The target is a (2Fe-2S) ferredoxin domain-containing protein from Alphaproteobacteria.

Target sequence: MKRVRSNWQGAVLVCGKCQKKLKGGFGPKRKNSLTKELRAHCGLAKGRKGRLGIVEVKCLDICPKKAVVALNTNHSGVWQIIEPGSDMEHVTAALGIDCQAEPGS

Starting nanobody, numbered sequentially rather than by an antibody scheme: EVQLVESGGGLVQPGGSLRLSCAASGRTDDLIYMAWFRQAPGQEREFVAGIYLFVGRALYADSVRGRFTNSRDNSKNTLYLQMNSLRAEDTAVYYCAAGEGIIGNIKSIQDRFDYWGQGTLVTVSS

Predicted starting complex, target first:
Amino acid sequence: MKRVRSNWQGAVLVCGKCQKKLKGGFGPKRKNSLTKELRAHCGLAKGRKGRLGIVEVKCLDICPKKAVVALNTNHSGVWQIIEPGSDMEHVTAALGIDCQAEPGS
Amino acid sequence: EVQLVESGGGLVQPGGSLRLSCAASGRTDDLIYMAWFRQAPGQEREFVAGIYLFVGRALYADSVRGRFTNSRDNSKNTLYLQMNSLRAEDTAVYYCAAGEGIIGNIKSIQDRFDYWGQGTLVTVSS
């Protein structure tokens, strides 16, 4: 079988069911999904050429009311239950996302 | 299971310096954050300084900003608090805390920290 290269150094898995139930909750005026706000905050490109994937999964079987479950595959032993209105500086730090990493540094 | 052991407390004159250490042992790989809290007699514990371990981002209470600095060794198992320009109001028992779960804001309530040390006394007096 053929292969496709990617630049991903890992992925953040975000519970799609949690986001659907919450209907936003993040960013200015709490209008954005967690996925959208993470991409915007860290300037992450979509697709395989970005340095980190953000992947919505259907359900992670942790079903908090009014919160979103997410994990970073590089720190997959600890999953985060992220409340609406959380500051993205804290969320990215807890998930282990370095928004300022330079390629090749 | 994580154990935290603080050291480095003692008696120091105003304007002096101390460095506190917090050694973490046990299952430390999944720790997300560590922090220092302090408690003076008759007061509630208050946040002093913290660090998100995965990215190395440090945070400080306004009362200590510019005087205290968090750092850690390369193993990431020991958190240091360098305390400079100490004042009498810095007198307290200093506690190390660490956590694996969501915190929202590391400066928030201490109930979100899973592990606590026994504390080390810092006395700033003439």
């Amino acid at each position: 079988m053929k292969r496709v290269r990617s630049n991903w150094q890992g992925a953040v898995l975000v519970c799609g069911k949690c986001q659907k139930k919450l209907k936003g909750g993040f960013g200015p005026k709490r209008k954005n999904s967690l996925t959208k706000e993470l991409r915007a905050h860290c300037g992450l490109a979509k697709g395989r050429k970005g340095r980190l994937g953000i992947v919505e999964v259907k359900c992670l079987d942790i079903c908090p009311k009014k919160a979103v479950v997410a994990l970073n595959t590089n720190h997959s032993g600890v999953w985060q239950i992220i409340e609406p209105g959380s500051d993205m500086e804290h969320v990215t730090a807890a998930l282990g996302i370095d928004c300022q990493a330079e390629p090749g540094s | 299971e994580v154990q935290l052991v603080e050291s480095g407390g003692g008696l120091v004159q105003p304007g002096g310096s101390l460095r506190l250490s917090c050694a973490a042992s046990g299952r430390t790989d999944d720790l997300i954050y560590m922090a220092w809290f302090r408690q003076a007699p008759g007061q509630e514990r208050e946040f002093v300084a913290g660090i998100y371990l995965f990215v190395g981002r440090a945070l400080y209470a306004d009362s200590v900003r510019g005087r205290f600095t968090n750092s850690r060794d390369n193993s990431k198992n020991t958190l240091y608090l360098q305390m400079n320009s100490l004042r009498a109001e810095d007198t307290a028992v200093y506690y190390c805390a660490a956590g694996e779960g969501i915190i929202g804001n590391i400066k928030s309530i201490q109930d979100r920290f899973d592990y606590w040390g026994q504390g080390t006394l810092v006395t700033v007096s003439s």

All structures and changes in binding described here come from computation, not from experiment.

## Round 1: Tyr52Asn

Tyr52, in the binder's CDR2, hydrogen-bonds to the target's His90 and lies against His90, Ala93 and Ala94 on the same helix. With asparagine there, the design is expected to be a much weaker binder, and no reliable pose emerges. A short amide probably cannot replace the ring's reach and its cover of the small alanines. The starting design remains the baseline.

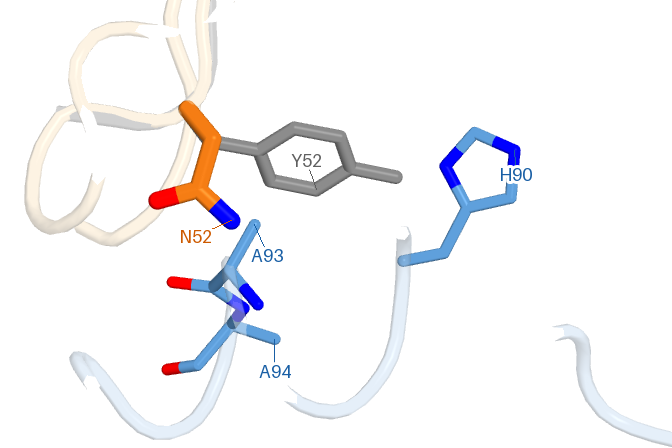
Tyr52Asn overlaid on the earlier pose, with the old side chain in gray, the new one in orange and target His90, Ala93 and Ala94 in blue. Throughout, dashed lines are the polar contacts of just the one model drawn; the discussion ignores those that don't recur across predictions.

## Round 2: Phe54His

Phe54, also in CDR2, rests on target His75 and Gly96. The modelled interface improves, and this design becomes the baseline.

The pose shifts, bringing His54 against target Val78. Binder Val55 moves from Ala93 to His75, Leu59 reaches Glu89, and Arg57 gains packing on Ala93 but loses its hydrogen bond to the Glu89 backbone. Binder Ile32 leaves Ala94. The smaller, more polar ring may let the loop settle differently, though no single contact explains the gain.

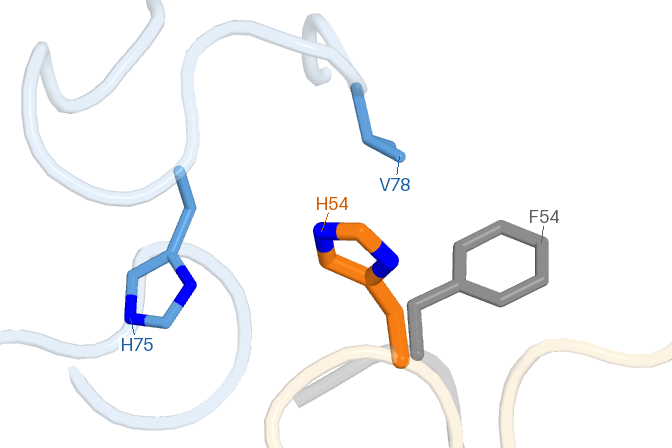
Phe54His in the new pose, with target His75 and Val78.

## Round 3: Ile32Asn + Ile102Leu

In the binder, Ile32 of CDR1 only grazes target Gln80, while Ile102 of CDR3 packs against Gln80 and Ala94. The pair is predicted to be helpful, and both mutations enter the baseline.

Asn32 hydrogen-bonds to Gln80, a natural pairing of amides, and Leu102 lies on target Ile81 and Glu83. Binder Ile103 gains packing on Gln80 and hydrogen bonds from its backbone to Ser86 and the backbone of Ile81. This round cannot divide the credit between the mutations.

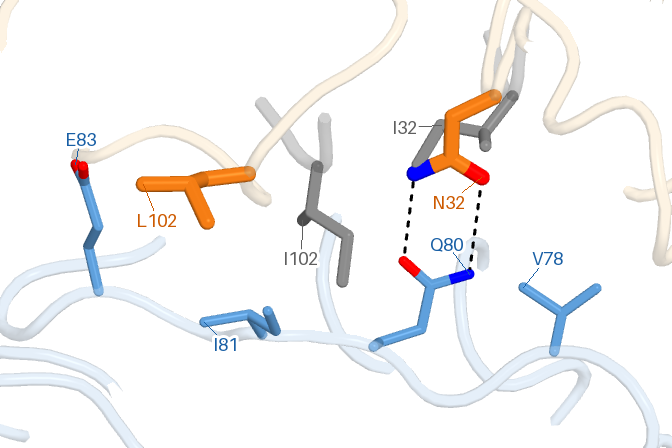
Ile32Asn + Ile102Leu in the new pose, with target Val78, Gln80, Ile81 and Glu83.

## Round 4: Asn32Leu

Binder Asn32 holds the hydrogen bond to target Gln80. Leucine is expected to hurt, so asparagine stays. Leu32 merely brushes Val78 and Gln80, and binder Arg57 loses contact with target Gly96. Leucine is similar in size but has no polar group, so it likely gives up the bond with little packing in return.

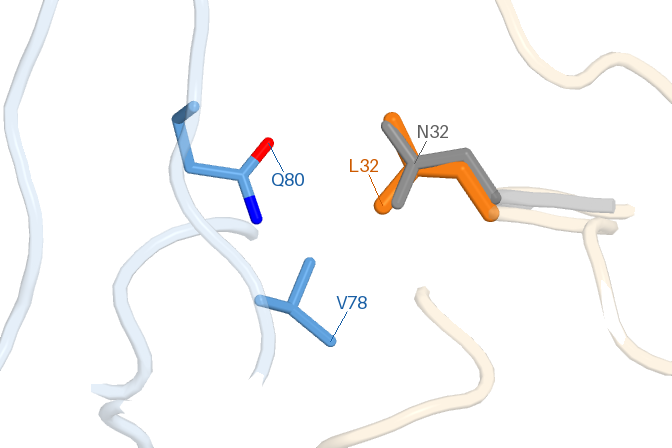
Asn32Leu beside target Val78 and Gln80.

## Round 5: Leu59Pro + Leu102Val

Binder Leu59, in CDR2, touches target Glu89, His90 and Ala93, and Leu102 touches Ile81 and Glu83. The modelled interface deteriorates, and neither mutation is kept.

Pro59 retains the same partners, while Val102 sits on Gln80 and Ala94. Binder Tyr52 loses its hydrogen bond to His90, and Ile103 loses its Gln80 packing and backbone pairing with Ile81. Either proline's rigid backbone or valine's shorter reach could be responsible.

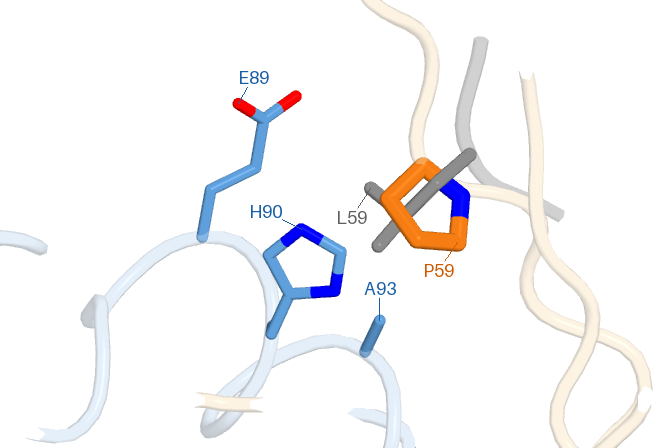
Leu59Pro with target Glu89, His90 and Ala93.

## Round 6: Ile103Tyr + Asn105Gly

Binder Ile103 packs against target Gln80, Ile82, Val91 and Ala94, and its backbone bonds to Ile81 and Ser86. Asn105, further along CDR3, skims Gly85 and Ser86. The pair is predicted to be harmless but no real help, so the baseline stands.

Tyr103 makes just a backbone hydrogen bond to target His90, and Gly105 remains peripheral. Binder Leu102 trades Ile81 and Glu83 for Ala94, and Ile106 leaves Asp87. That so much rearranges at no clear cost suggests that CDR3 has more than one workable fit.

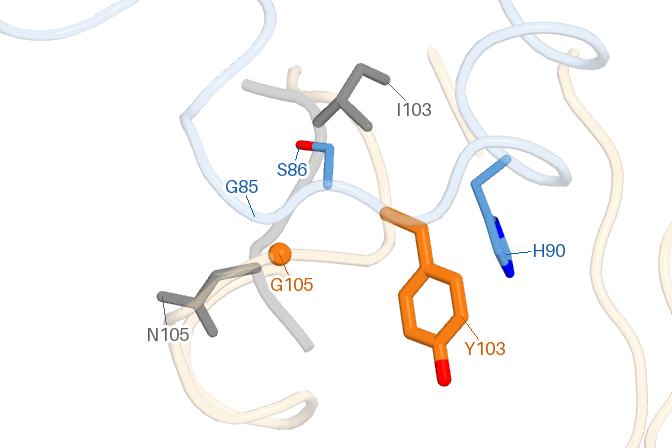
Ile103Tyr + Asn105Gly in the new pose, with target Gly85, Ser86 and His90.

## Round 7: Asn32Leu + Ile103Gln

Binder Asn32 bonds to target Gln80, and Ile103 covers the patch around Ile82, Val91 and Ala94. This variant is expected to be a far weaker binder and is dropped. The model gives it no dependable pose. Leu32 was already unfavorable alone, so glutamine's share of the damage is uncertain.

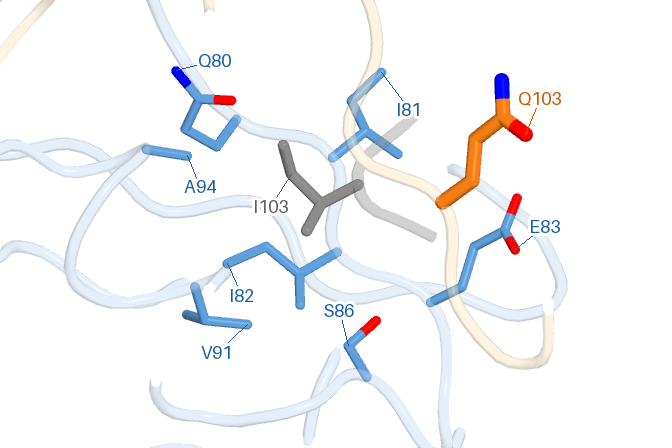
Ile103Gln among target residues including Gln80, Ile82, Val91 and Ala94.

## Round 8: Gly104Asn

Gly104, in the binder's CDR3, makes only glancing contact with target Glu83, Ser86 and Asp87. The mutation is predicted to be harmful, and glycine stays.

Asn104 hydrogen-bonds to Glu83 and leans on Ser86. However, binder Leu102 slides from Ile81 and Glu83 to Ile82, and Tyr52 loses its bond to His90. A side chain here may disturb the loop by more than its new contacts repay.

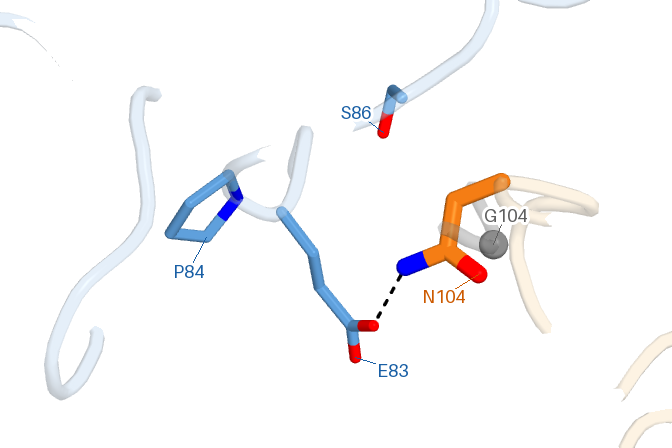
Gly104Asn with target Glu83, Pro84 and Ser86.

## Round 9: Ile103Lys

Binder Ile103 still touches target Gln80, Ile82, Val91 and Ala94, with backbone bonds to Ile81 and Ser86. The lysine variant is expected to be a stronger binder and becomes the baseline.

The pose shifts, and Lys103 keeps only the backbone bond to Ser86. Binder Leu102 takes over packing on Gln80 and Ile82, Tyr33 reaches His90, and Leu59 leaves the target helix. A positive charge could suit the acidic loop carrying target Glu83 and Asp87, but Lys103 forms no salt bridge. The gain may instead come from the reseating of CDR3.

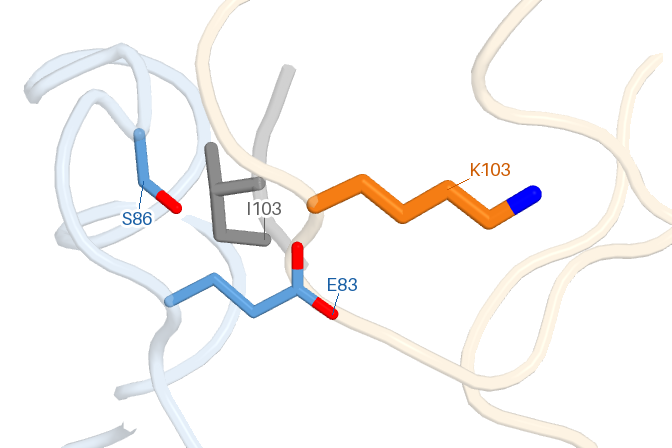
Ile103Lys in the new pose, with target Glu83 and Ser86.

## Round 10: Gly101Asn + Arg112His

In the binder's CDR3, Gly101 sits at the edge of target His90, while Arg112 packs on His90 and forms a salt bridge with Asp87. Together the mutations are expected to hurt, and both are discarded.

Asn101 finds no lasting partner, and His112 keeps the packing without the salt bridge. Shorter and mostly uncharged, histidine is a poor stand-in for arginine, although the loss of glycine may also contribute.

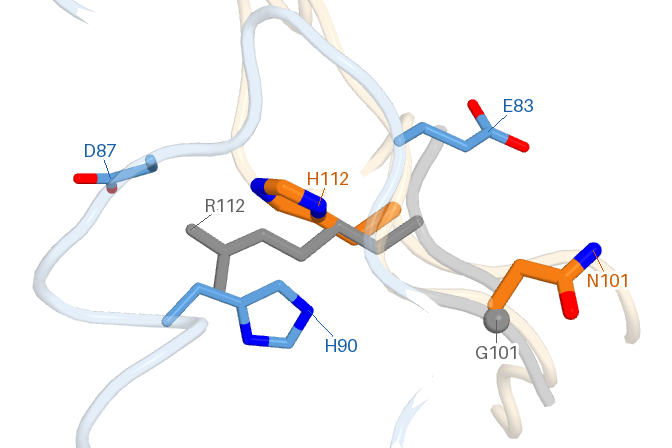
Gly101Asn + Arg112His with target Glu83, Asp87 and His90.

## Round 11: Tyr33Glu

Tyr33, in the binder's CDR1, rests against target His90. With glutamate, the modelled interface deteriorates sharply, so tyrosine is retained. Glu33 makes no stable contact with the target, and the salt bridge from binder Arg112 to Asp87 disappears. Besides removing a ring, the mutation adds negative charge facing an acidic region, which may repel the target or compete for the arginine.

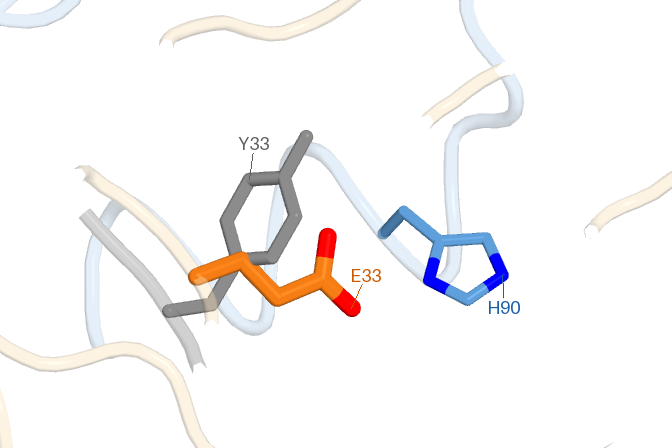
Tyr33Glu with target His90.

## Round 12: Tyr52Phe + Arg57Lys

Binder Tyr52 bonds to target His90 and covers Ala93 and Ala94. Arg57, also in CDR2, lies along Ala93 and Gly96 and hydrogen-bonds to the Ile97 backbone. The pair is predicted to be very harmful and is not kept.

Phe52 preserves the packing but lacks the hydroxyl that bonds to His90, and Lys57 touches only Ala93. These conservative swaps seem to remove precisely placed polar groups, though their separate costs are unknown.

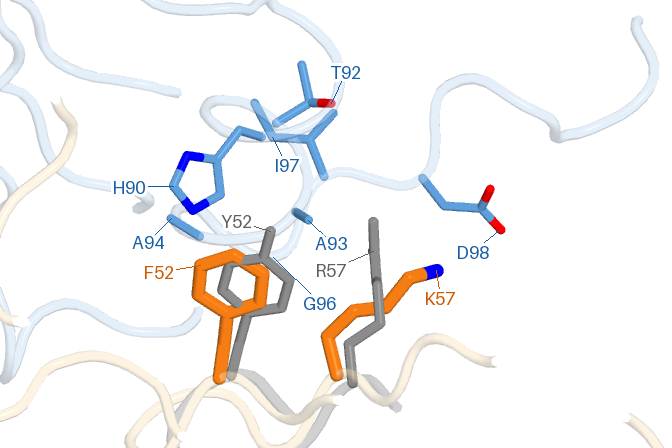
Tyr52Phe + Arg57Lys with target residues including His90, Ala93, Ala94, Gly96 and Ile97.

## Round 13: Gly101Asn + Leu102Phe

Binder Gly101 grazes target His90. Leu102 now nestles among Gln80, Ile82, His90 and Ala94, its backbone bonding to Glu83 and Ser86. The variant is expected to be a much weaker binder, leaving the baseline unchanged.

Asn101 again has no steady partner. Phe102 adds packing on Val91 but loses the backbone bonds, and those from binder Lys103 to Ser86 and Asn105 to Gly85 also go. The larger ring may pry the loop away, but Asn101 could share the blame.

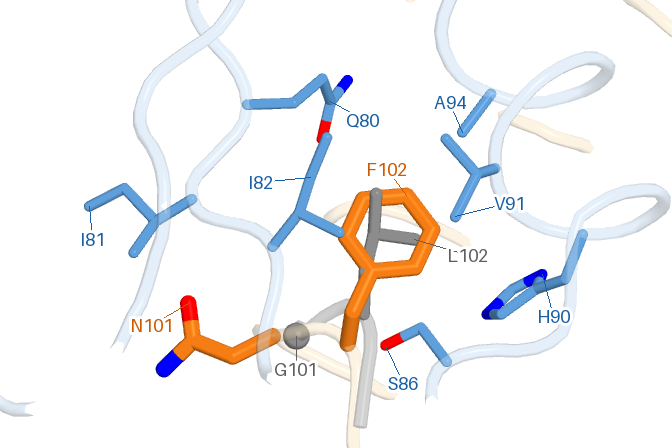
Gly101Asn + Leu102Phe with target residues including Gln80, Ile82, Ser86, His90 and Val91.

## Round 14: Asn32Ile

Binder Asn32, hydrogen-bonded to target Gln80, reverts to the starting residue. This is expected to hurt badly, and asparagine stays. Ile32 hardly reaches Gln80. Together with the leucine result, this single mutation suggests that the position needs a polar partner for the glutamine.

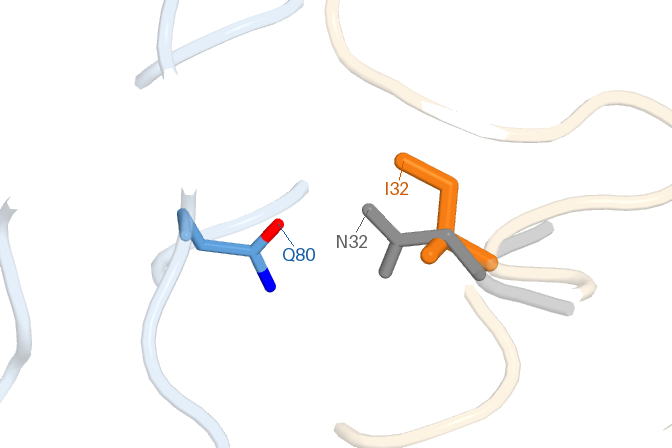
Asn32Ile beside target Gln80.

## Round 15: Tyr52Val

Binder Tyr52 both bonds to target His90 and packs along its helix. Valine is predicted to be highly harmful and is rejected. As with asparagine, no trustworthy pose is found. A small hydrophobic side chain apparently does no better than a small polar one, since neither offers the ring or the distant hydroxyl.

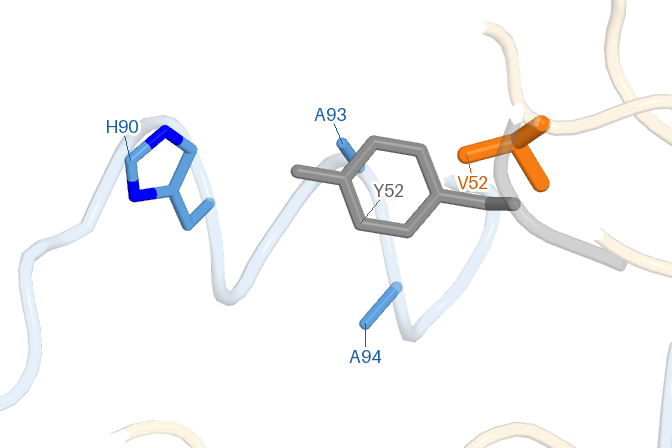
Tyr52Val with target His90, Ala93 and Ala94.

## Round 16: Val55Lys + Gly104Val

Val55, in the binder's CDR2, packs against target His75 and Gly96, and the Gly104 backbone now hydrogen-bonds to Glu83. The modelled interface deteriorates greatly, and the baseline holds.

The nanobody adopts a different pose. Lys55 meets the target's Glu102, while Val104 packs on target Gln9 and Leu52 and bonds through its backbone to Asn72 and Asn74. These contacts probably reflect loss of the original fit, which either mutation could cause.

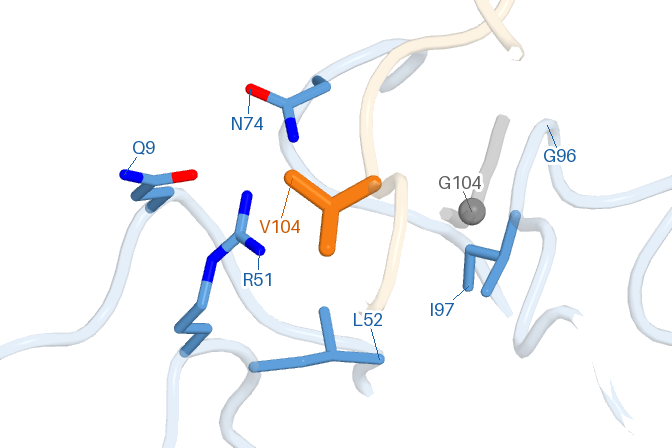
Gly104Val in the new pose, with target residues including Gln9, Leu52 and Asn74.

## Round 17: Gly104Ala

Binder Gly104 meets target Glu83 through its backbone. Adding just a methyl group is expected to make a far weaker binder, so glycine remains.

Ala104 touches Gly85 instead, and the backbone bonds from binder Leu102 to Glu83 and Lys103 to Ser86 are lost. The loop likely needs the close approach or unusual backbone angles that glycine allows.

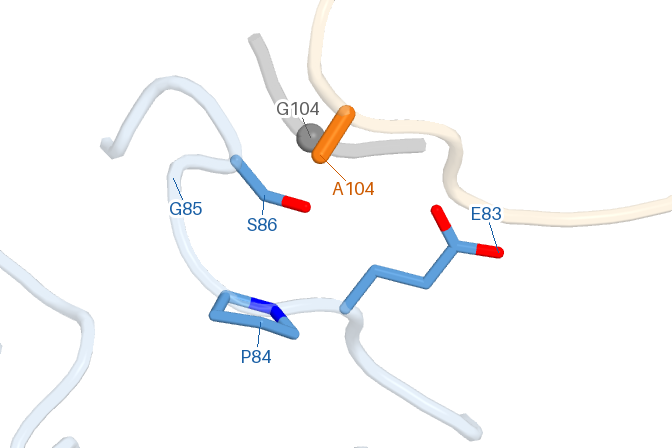
Gly104Ala with target Glu83, Pro84, Gly85 and Ser86.

## Round 18: Tyr52Pro + Gly104Lys

Binder Tyr52 sits on target His90, Ala93 and Ala94, and Gly104 bonds to Glu83. The combination is predicted to be severely harmful and is set aside. No credible pose results. Both positions have resisted other substitutions, so either mutation might be enough to explain this.

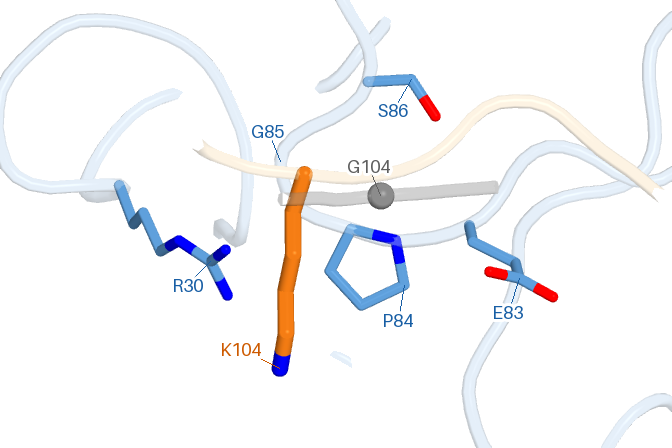
Gly104Lys with target Arg30, Glu83, Pro84, Gly85 and Ser86.

## What the predictions favor

The best design is the baseline from round 9, carrying Ile32Asn + Phe54His + Ile102Leu + Ile103Lys. It is expected to be a much stronger binder than the starting nanobody, and its interface is modelled with confidence.

Final sequence: EVQLVESGGGLVQPGGSLRLSCAASGRTDDLNYMAWFRQAPGQEREFVAGIYLHVGRALYADSVRGRFTNSRDNSKNTLYLQMNSLRAEDTAVYYCAAGEGLKGNIKSIQDRFDYWGQGTLVTVSS

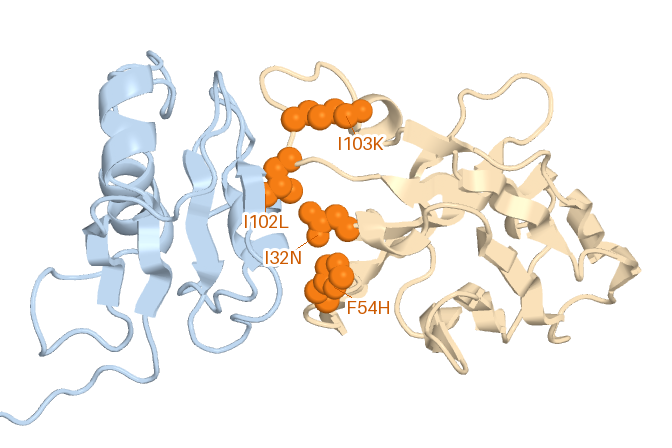
The final complex, with the target in pale blue, the binder in pale orange and the side chains that differ from the start as orange spheres.

On the target helix around His90, the predictions favor aromatic side chains: binder Tyr52, which combines packing with a hydrogen bond, and Tyr33. Binder position 32 calls for a polar partner for target Gln80, such as asparagine. In CDR2, His54 and Val55 cover target Val78, His75 and Gly96.

In CDR3, the favored arrangement places Leu102 against target Ile82 and Ala94, followed by Lys103 and a side-chain-free Gly104. This stretch binds the target's Glu83 to Ser86 loop in the model largely through backbone hydrogen bonds, and binder Asn105 also reaches target Arg30. Binder Arg57 and Arg112 supply long polar side chains for the Ile97 backbone and Asp87, though they were only replaced alongside other mutations.

The predictions argue against small residues at binder position 52, aliphatic ones at 32, an acid at 33 and any of the tested side chains at 104. They also disfavor extra side-chain contacts that come at the expense of CDR3's backbone hydrogen bonds.